# A nanobody against a bacterial S24/S26 peptidase domain protein

## The covered surface

The nanobody covers a patch of largely hydrophobic strands and the neighboring loops on its target, a bacterial Peptidase S24/S26A/S26B/S26C domain-containing protein. CDR3 lies over the strands, CDR2 meets the loops, and CDR1 sits between them. All structures and effects here are computed by comparing modelled interfaces, and none is measured.

Target sequence: MGDEHAYALEISGDSMQPLYREGDIVIVSPAAMPRRGDRVVVKTRDGEVLAKELVRMTPRTVDLRSLNPEYEDRQIPAAEVLWVARIIWATQ

Starting nanobody sequence: QVQLQESGGGLVQAGGSLRLSCAASRSISNIIFVNWYRQPPGMQRELVATIWQGGDTIYADSVKGRFTISRDRARNTVYLQMNSLKPEDTGVYYCNAILFGPRSLSAYEYWGQGTQVTVSS

Predicted starting complex, target first:
């Protein structure tokens, strides 16, 4: 029986590039609301999956900073976000 | 499969209170969070409040200080206590739960049927 506060997720495909590649394992914790500065996984209702640094999360928006300067920061309307969870460990 | 059922809506005078309940058909130990949304007449559905698995909460600015989201794990129920109600709080209130799937970052999303809240002036 796994820990109710942490989930291991295997990356499939390339939707979380550049940060994570196919086969990488990330551990996320949905138990607590993510804080500014946390690395997070965000899944949108359109199916996009992002790994970024959380700047701010409000009922209206989720503001994300790219960890790789070659990629853009994102501001995603909260209505388009399916879920957000904090990354607590990754295989890289 | 999880089923969500809202209850506790109704007609209330401005300044009054209601407590909405969202009962889950079984334990939801793999939740990410539970949301309350509302849809005012003729408007888009908007997020009102969220509670994470561990109890952290976030509220829309329009309801901060007046609404409280909470959970009773033993009853598999999430509540929205609504105090100091205003006519602009009128709408259909929906609960929504997001649970992790077992692999590939999948998630399960469940919605209740909605409960009407009408606040008269």
């Amino acid at each position: 029986m796994g820990d109710e506060h942490a989930y291991a997720l295997e990356i499939s495909g390339d939707s979380m590039q550049p940060l994570y590649r196919e086969g990488d394992i990330v551990i996320v914790s949905p138990a607590a609301m993510p804080r500014r500065g946390d690395r997070v996984v965000v899944k949108t209702r359109d199916g996009e999956v992002l790994a970024k640094e959380l700047v701010r999360m409000t009922p209206r928006t989720v503001d994300l900073r790219s960890l790789n300067p070659e990629y853009e920061d994102r501001q995603i309307p909260a209505a388009e976000v399916l879920w957000v969870a904090r990354i607590i460990w990754a295989t890289q | 499969q999880v089923q969500l059922q809202e209850s506790g809506g109704g007609l209330v005078q401005a300044g009054g209170s209601l407590r909405l309940s969202c009962a889950a058909s079984r334990s939801i130990s793999n939740i990410i969070f539970v949301n309350w949304y509302r849809q005012p007449p003729g408007m888009q559905r908007e997020l009102v409040a969220t509670i994470w698995q561990g109890g952290d909460t976030i509220y829309a600015d329009s309801v901060k200080g007046r609404f409280t989201i909470s959970r009773d794990r033993a009853r598999n129920t999430v509540y929205l206590q609504m105090n100091s109600l205003k006519p602009e709080d009128t709408g259909v209130y929906y609960c929504n739960a997001i649970l992790f799937g077992p692999r590939s970052l999948s998630a399960y999303e469940y919605w209740g049927q909605g409960t009407q809240v009408t606040v008269s002036s």

Numbering is sequential along each chain and follows no antibody scheme. Each variant edits the nanobody and is compared with the baseline, the best design up to that point.

## CDR1 and CDR3 along the strands

In a word, the prediction for lysine in place of Ser29 with alanine in place of Leu105 is worse, and by a wide margin. In the baseline, Ser29 of CDR1 touches target Glu4, while Leu105 of CDR3 rests on target Leu9, Val49 and Trp83 and hydrogen-bonds to Lys43 through the backbone. The variant cannot be placed reliably. Alanine would leave much of that hydrophobic patch uncovered, though the lysine may share the blame.

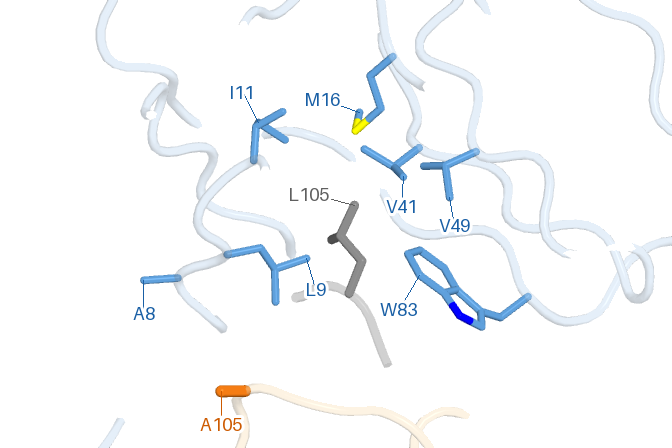
Alanine in place of Leu105, overlaid on the baseline pose, with the old side chain gray, the new one orange and target residues including Leu9, Val49 and Trp83 blue. Here and below, any dashes link polar atoms that lie close in one sampled model; the discussion ignores those that don't recur across predictions.

Histidine in place of Phe100 is predicted to reduce affinity sharply relative to the baseline. This CDR3 phenylalanine lies against target Tyr7, Val28, Pro30 and Trp83, and with histidine the model finds no dependable binding mode. Histidine keeps a ring but is smaller and more polar, which probably suits these nonpolar neighbors poorly.

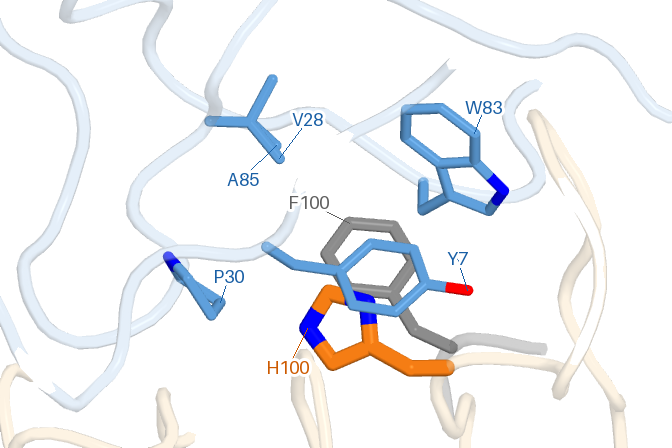
Histidine in place of Phe100, with target Tyr7, Val28, Pro30 and Trp83.

If glutamine in place of Asn30 and phenylalanine in place of Leu105 are introduced, the predicted verdict for binding is severe impairment. Asn30 of CDR1 touches target Tyr7, and Leu105 covers the patch around target Leu9. Both edits add bulk, but the variant's position on the target is too uncertain to show which causes the trouble.

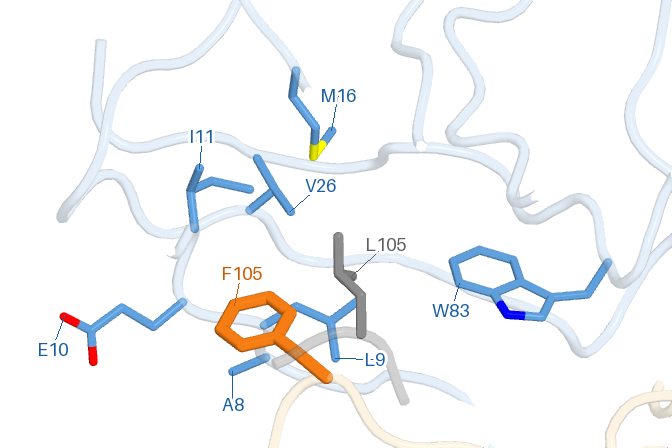
Phenylalanine in place of Leu105, overlaid on the baseline pose, with target Leu9, Ile11 and Trp83.

## CDR2 and the contacts around target Trp83

Methionine in place of Ile58 with serine in place of Ile98 is expected to destabilize the complex greatly. Ile58 of CDR2 meets target Met33, Thr58 and Pro59, and Ile98 of CDR3 leans on target Trp83. No trustworthy complex emerges. Serine removes hydrophobic bulk at the base of CDR3, but this pair cannot separate that effect from the methionine's.

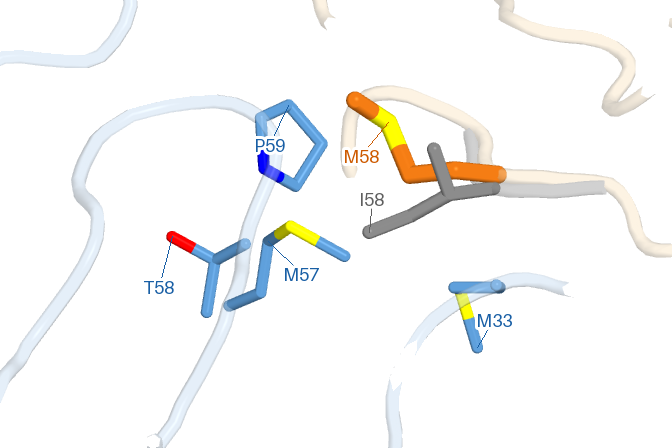
Methionine in place of Ile58, overlaid on the baseline pose, with target Met33, Met57, Thr58 and Pro59.

For threonine in place of Ser29 with methionine in place of Ile98, predicted binding shows a large loss relative to the baseline. The original residues touch target Glu4 and Trp83 respectively, and the variant has no settled placement. Both edits are chemically mild, and the contacts do not explain so large a drop.

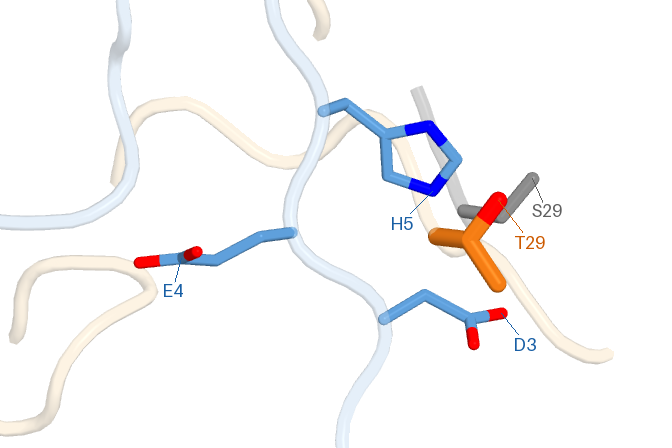
Threonine in place of Ser29, with target Asp3, Glu4 and His5.

Lysine in place of Gln53 with methionine in place of Phe100 is an affinity-reducing change in the model. Gln53 of CDR2 hydrogen-bonds to the backbone of target Glu4 and touches Ala31, while Phe100 sits among target Tyr7, Val28, Pro30 and Trp83. The new contacts cannot be read with confidence. Methionine is hydrophobic but lacks a flat ring, which may matter here, as may the lysine's added charge.

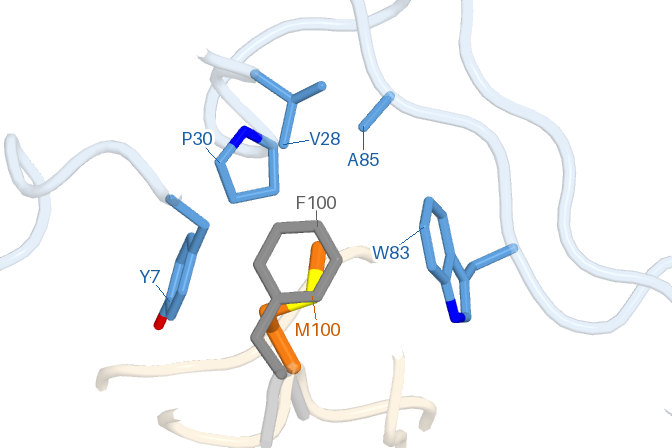
Methionine in place of Phe100, with target Tyr7, Val28, Pro30 and Trp83.

Summed up in a word, the prediction for glycine in place of Gln53 with phenylalanine in place of Leu105 is better. Gly53 gives up the bond to target Glu4 and forms a backbone-to-backbone hydrogen bond with target Ala31. Phe105 keeps the leucine's contacts, reaches target Ile11 and Val41, and adds a backbone hydrogen bond to Trp83. Elsewhere, binder Ala107 gains target Leu82, while binder Asn30 and Ile98 lose target Tyr7 and Trp83 respectively.

A closer CDR2 backbone and a better-filled hydrophobic patch could both contribute. The earlier loss with Phe105 therefore seems to reflect Gln30 or the absence of Gly53. Both edits enter the baseline.

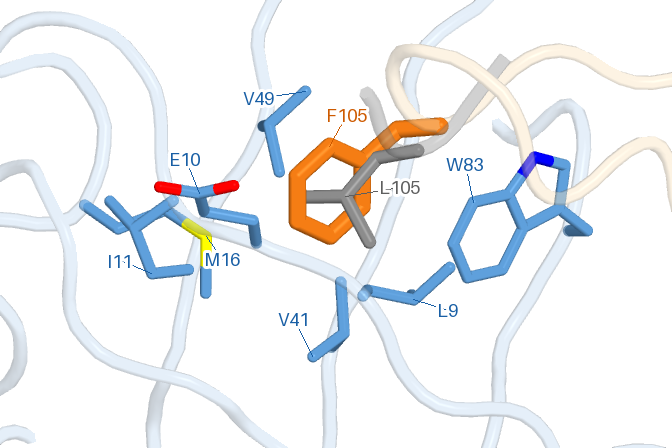
Phenylalanine in place of Leu105, with target Leu9, Ile11, Val41, Val49 and Trp83.

## The target's Leu9 patch and Ala31 loop

Compared with this baseline, glycine in place of Phe105 is predicted to reduce affinity steeply. Glycine has nothing to offer target Leu9, Ile11, Val41, Val49 and Trp83, and the model no longer docks the nanobody convincingly. As a lone edit, this suggests that the side chain at 105 is an anchor, although glycine may also loosen the loop.

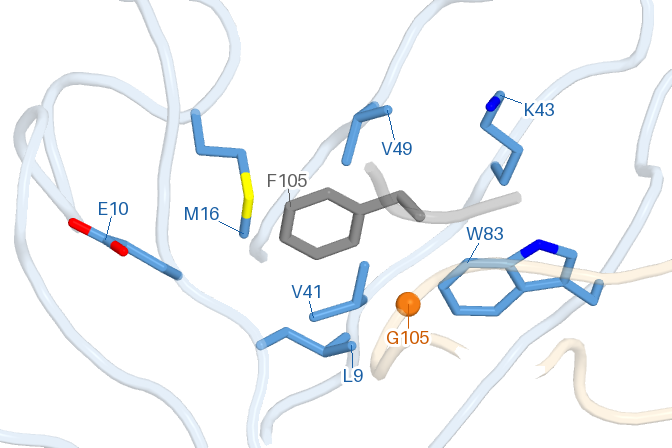
Glycine in place of Phe105, overlaid on the baseline pose, with target Leu9, Val41, Val49 and Trp83.

With proline in place of Gly54, the computed verdict for binding is heavy impairment. Gly54 of CDR2 makes a backbone-to-backbone hydrogen bond with target Ala31, whereas the variant yields no reliable arrangement. Proline has no amide hydrogen to donate and restricts backbone angles, and either property could spoil this close approach.

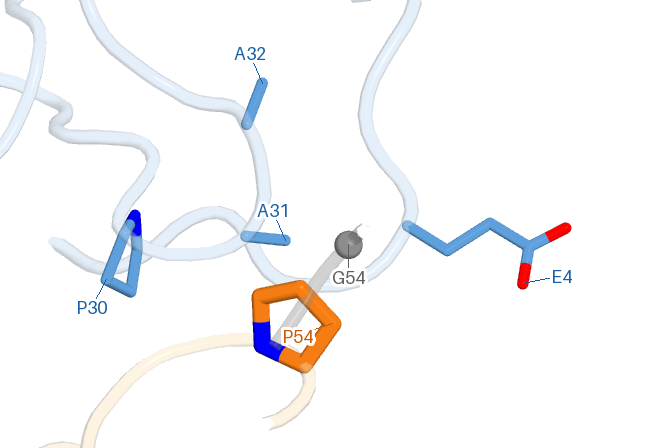
Proline in place of Gly54, with target Glu4, Pro30, Ala31 and Ala32.

The modelled outcome of proline in place of Gly53 with aspartate in place of Ser106 is a strongly destabilized complex. Gly53 also bonds to the backbone of target Ala31, while Ser106 of CDR3 only grazes target Trp83. The variant's placement is unresolved. Proline may disrupt the turn as it seems to at 54, but a new charge beside the hydrophobic patch could also be costly.

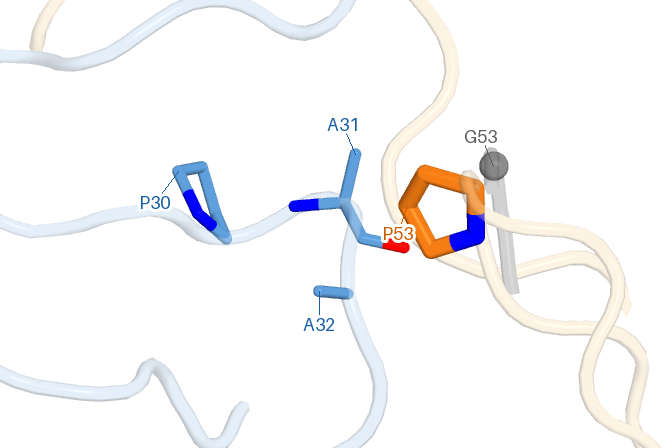
Proline in place of Gly53, overlaid on the baseline pose, with target Pro30, Ala31 and Ala32.

For tryptophan in place of Phe105 with tyrosine in place of Glu109, predicted binding falls far below the baseline. Phe105 fills the patch around target Leu9, and Glu109 of CDR3 forms a salt bridge with target Arg45 and touches Leu82. No credible binding geometry remains. Tryptophan may be too large, and tyrosine cannot supply the negative charge, so either could be responsible.

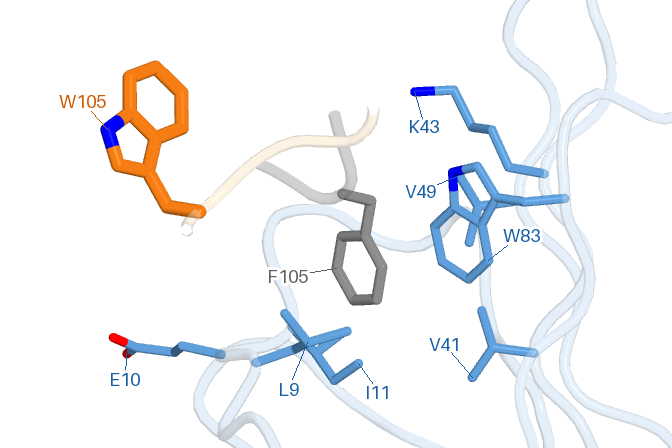
Tryptophan in place of Phe105, overlaid on the baseline pose, with target Leu9, Ile11, Val41, Val49 and Trp83.

Valine in place of Ile58 with serine in place of Phe105 is predicted to be a strongly affinity-reducing change. Val58 keeps the isoleucine's contact with target Pro59, but Ser105 merely brushes target Leu9, Lys43 and Trp83. CDR2 suffers too: binder Trp52 loses target Ala31 and Ala32, and Gly53 loses its bond to Ala31. The small, polar serine is the likelier cause, in line with the glycine result at 105, though it is not tested alone.

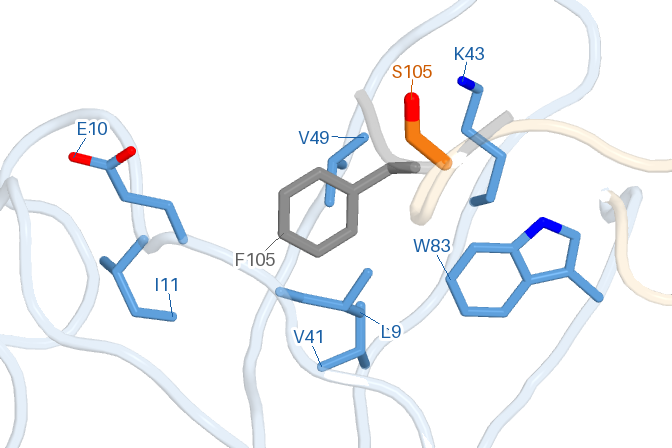
Serine in place of Phe105, with target Leu9, Lys43 and Trp83.

The short prediction for aspartate in place of Phe105 with leucine in place of Glu109 is much worse. The edits bring a charge to the hydrophobic patch around target Leu9 and remove the binder's partner for target Arg45. The model cannot position the variant with any certainty. Burying a carboxylate is usually expensive, but the missing salt bridge may add to the loss.

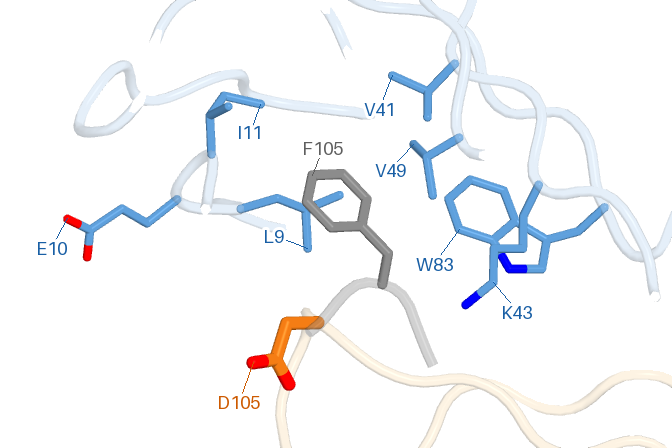
Aspartate in place of Phe105, overlaid on the baseline pose, with target Leu9, Ile11, Val41 and Val49.

## The target's Pro59 loop and the flank of Trp83

Methionine in place of Ile58, by itself, is predicted to enhance affinity over the baseline. Here isoleucine touches only target Pro59, whereas methionine reaches Met57 and Thr58 as well. Binder Ile98 also regains its contact with target Trp83. The longer, flexible side chain probably follows this surface more closely, and its earlier failure may have come from Ser98 or from the different baseline. Met58 is carried forward.

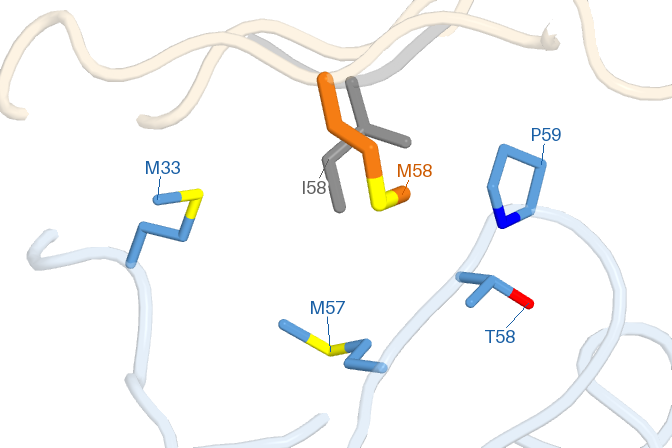
Methionine in place of Ile58, with target Met33, Met57, Thr58 and Pro59.

If leucine in place of Ile31 and asparagine in place of Phe33 are introduced into CDR1, the predicted verdict for binding is improvement. Ile31 skims target Asp3 and Ala31, and Leu31 skims only Ala31. Phe33 lies against target Trp83, but Asn33 makes no persistent target contact, and binder Ile98 again loses Trp83. The contacts do not explain the gain, and neither edit can be credited alone. Both join the baseline.

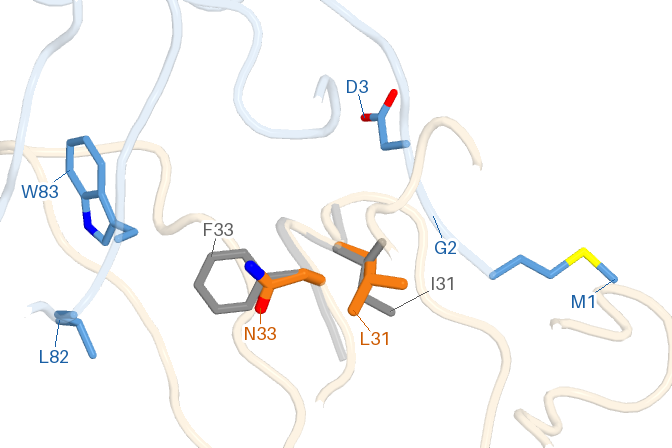
Leucine in place of Ile31 and asparagine in place of Phe33, with target Asp3, Leu82 and Trp83.

Arginine in place of Ile98 is expected to leave the stability of the complex about unchanged. Ile98 now makes only glancing contact with target Leu82. Arg98 hydrogen-bonds to the backbone of target Val81 and Leu82, and binder Ser29 gains a backbone hydrogen bond to target His5. However, the arginine's positive charge sits close to target Arg45, and repulsion may cancel the new bonds. The baseline keeps Ile98.

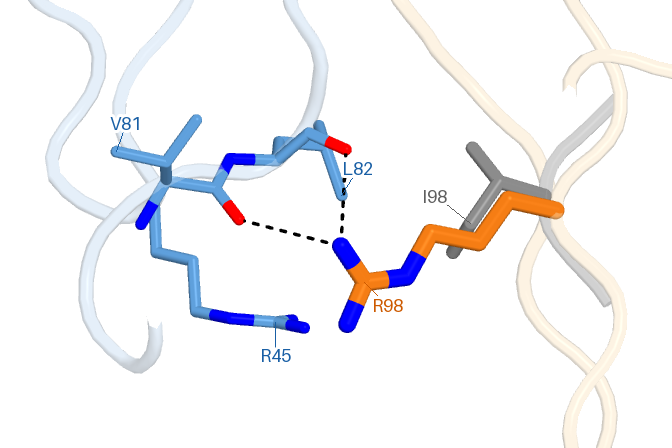
Arginine in place of Ile98, with target Arg45, Val81 and Leu82.

## The whole complex

The best design carries Leu31, Asn33, Gly53, Met58 and Phe105. It is predicted to bind far better than the starting nanobody, and its interface is modelled with confidence.

Final nanobody sequence: QVQLQESGGGLVQAGGSLRLSCAASRSISNLINVNWYRQPPGMQRELVATIWGGGDTMYADSVKGRFTISRDRARNTVYLQMNSLKPEDTGVYYCNAILFGPRSFSAYEYWGQGTQVTVSS

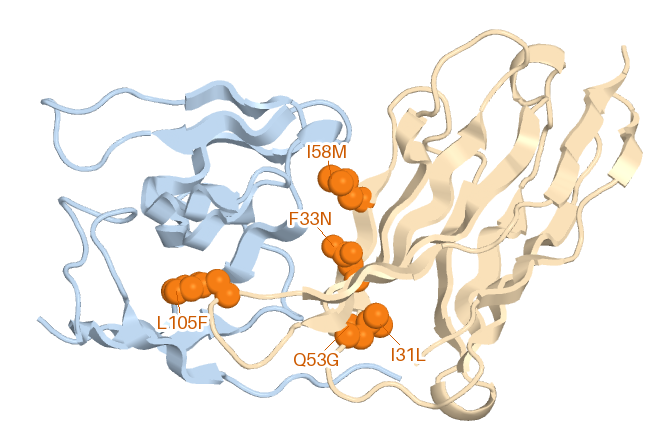
The final complex, with the target pale blue, the nanobody pale orange and the side chains that differ from the start shown as orange spheres.

## What this target wants

The predictions favor hydrophobic anchors in CDR3. Phenylalanine at binder position 105 covers target Leu9, Ile11, Val41, Val49 and Trp83, and phenylalanine at 100 meets target Tyr7, Leu9, Pro30 and Trp83. Glycine at 105 and histidine at 100 are each strongly disfavored alone. Alanine, serine, aspartate and tryptophan at 105, and methionine at 100, also look risky, though each appears only with another edit.

In CDR2, the models favor glycines at 53 and 54 that bond to the backbone of target Ala31, and both variants with proline there fare badly. Methionine at 58 suits the surface around target Thr58 and Pro59. Binder Trp52, never edited, spans target Ala31 to Pro34 and Met57, with further hydrophobic support from binder Ile32, Leu47 and Ala107.

At the rim, the modelled interface pairs binder Asp56 with target Arg35 and binder Glu109 with target Arg45, although neither salt bridge is tested in isolation. A positive charge at binder position 98, near target Arg45, brings no predicted gain, and binder position 33 does not appear to need an aromatic ring.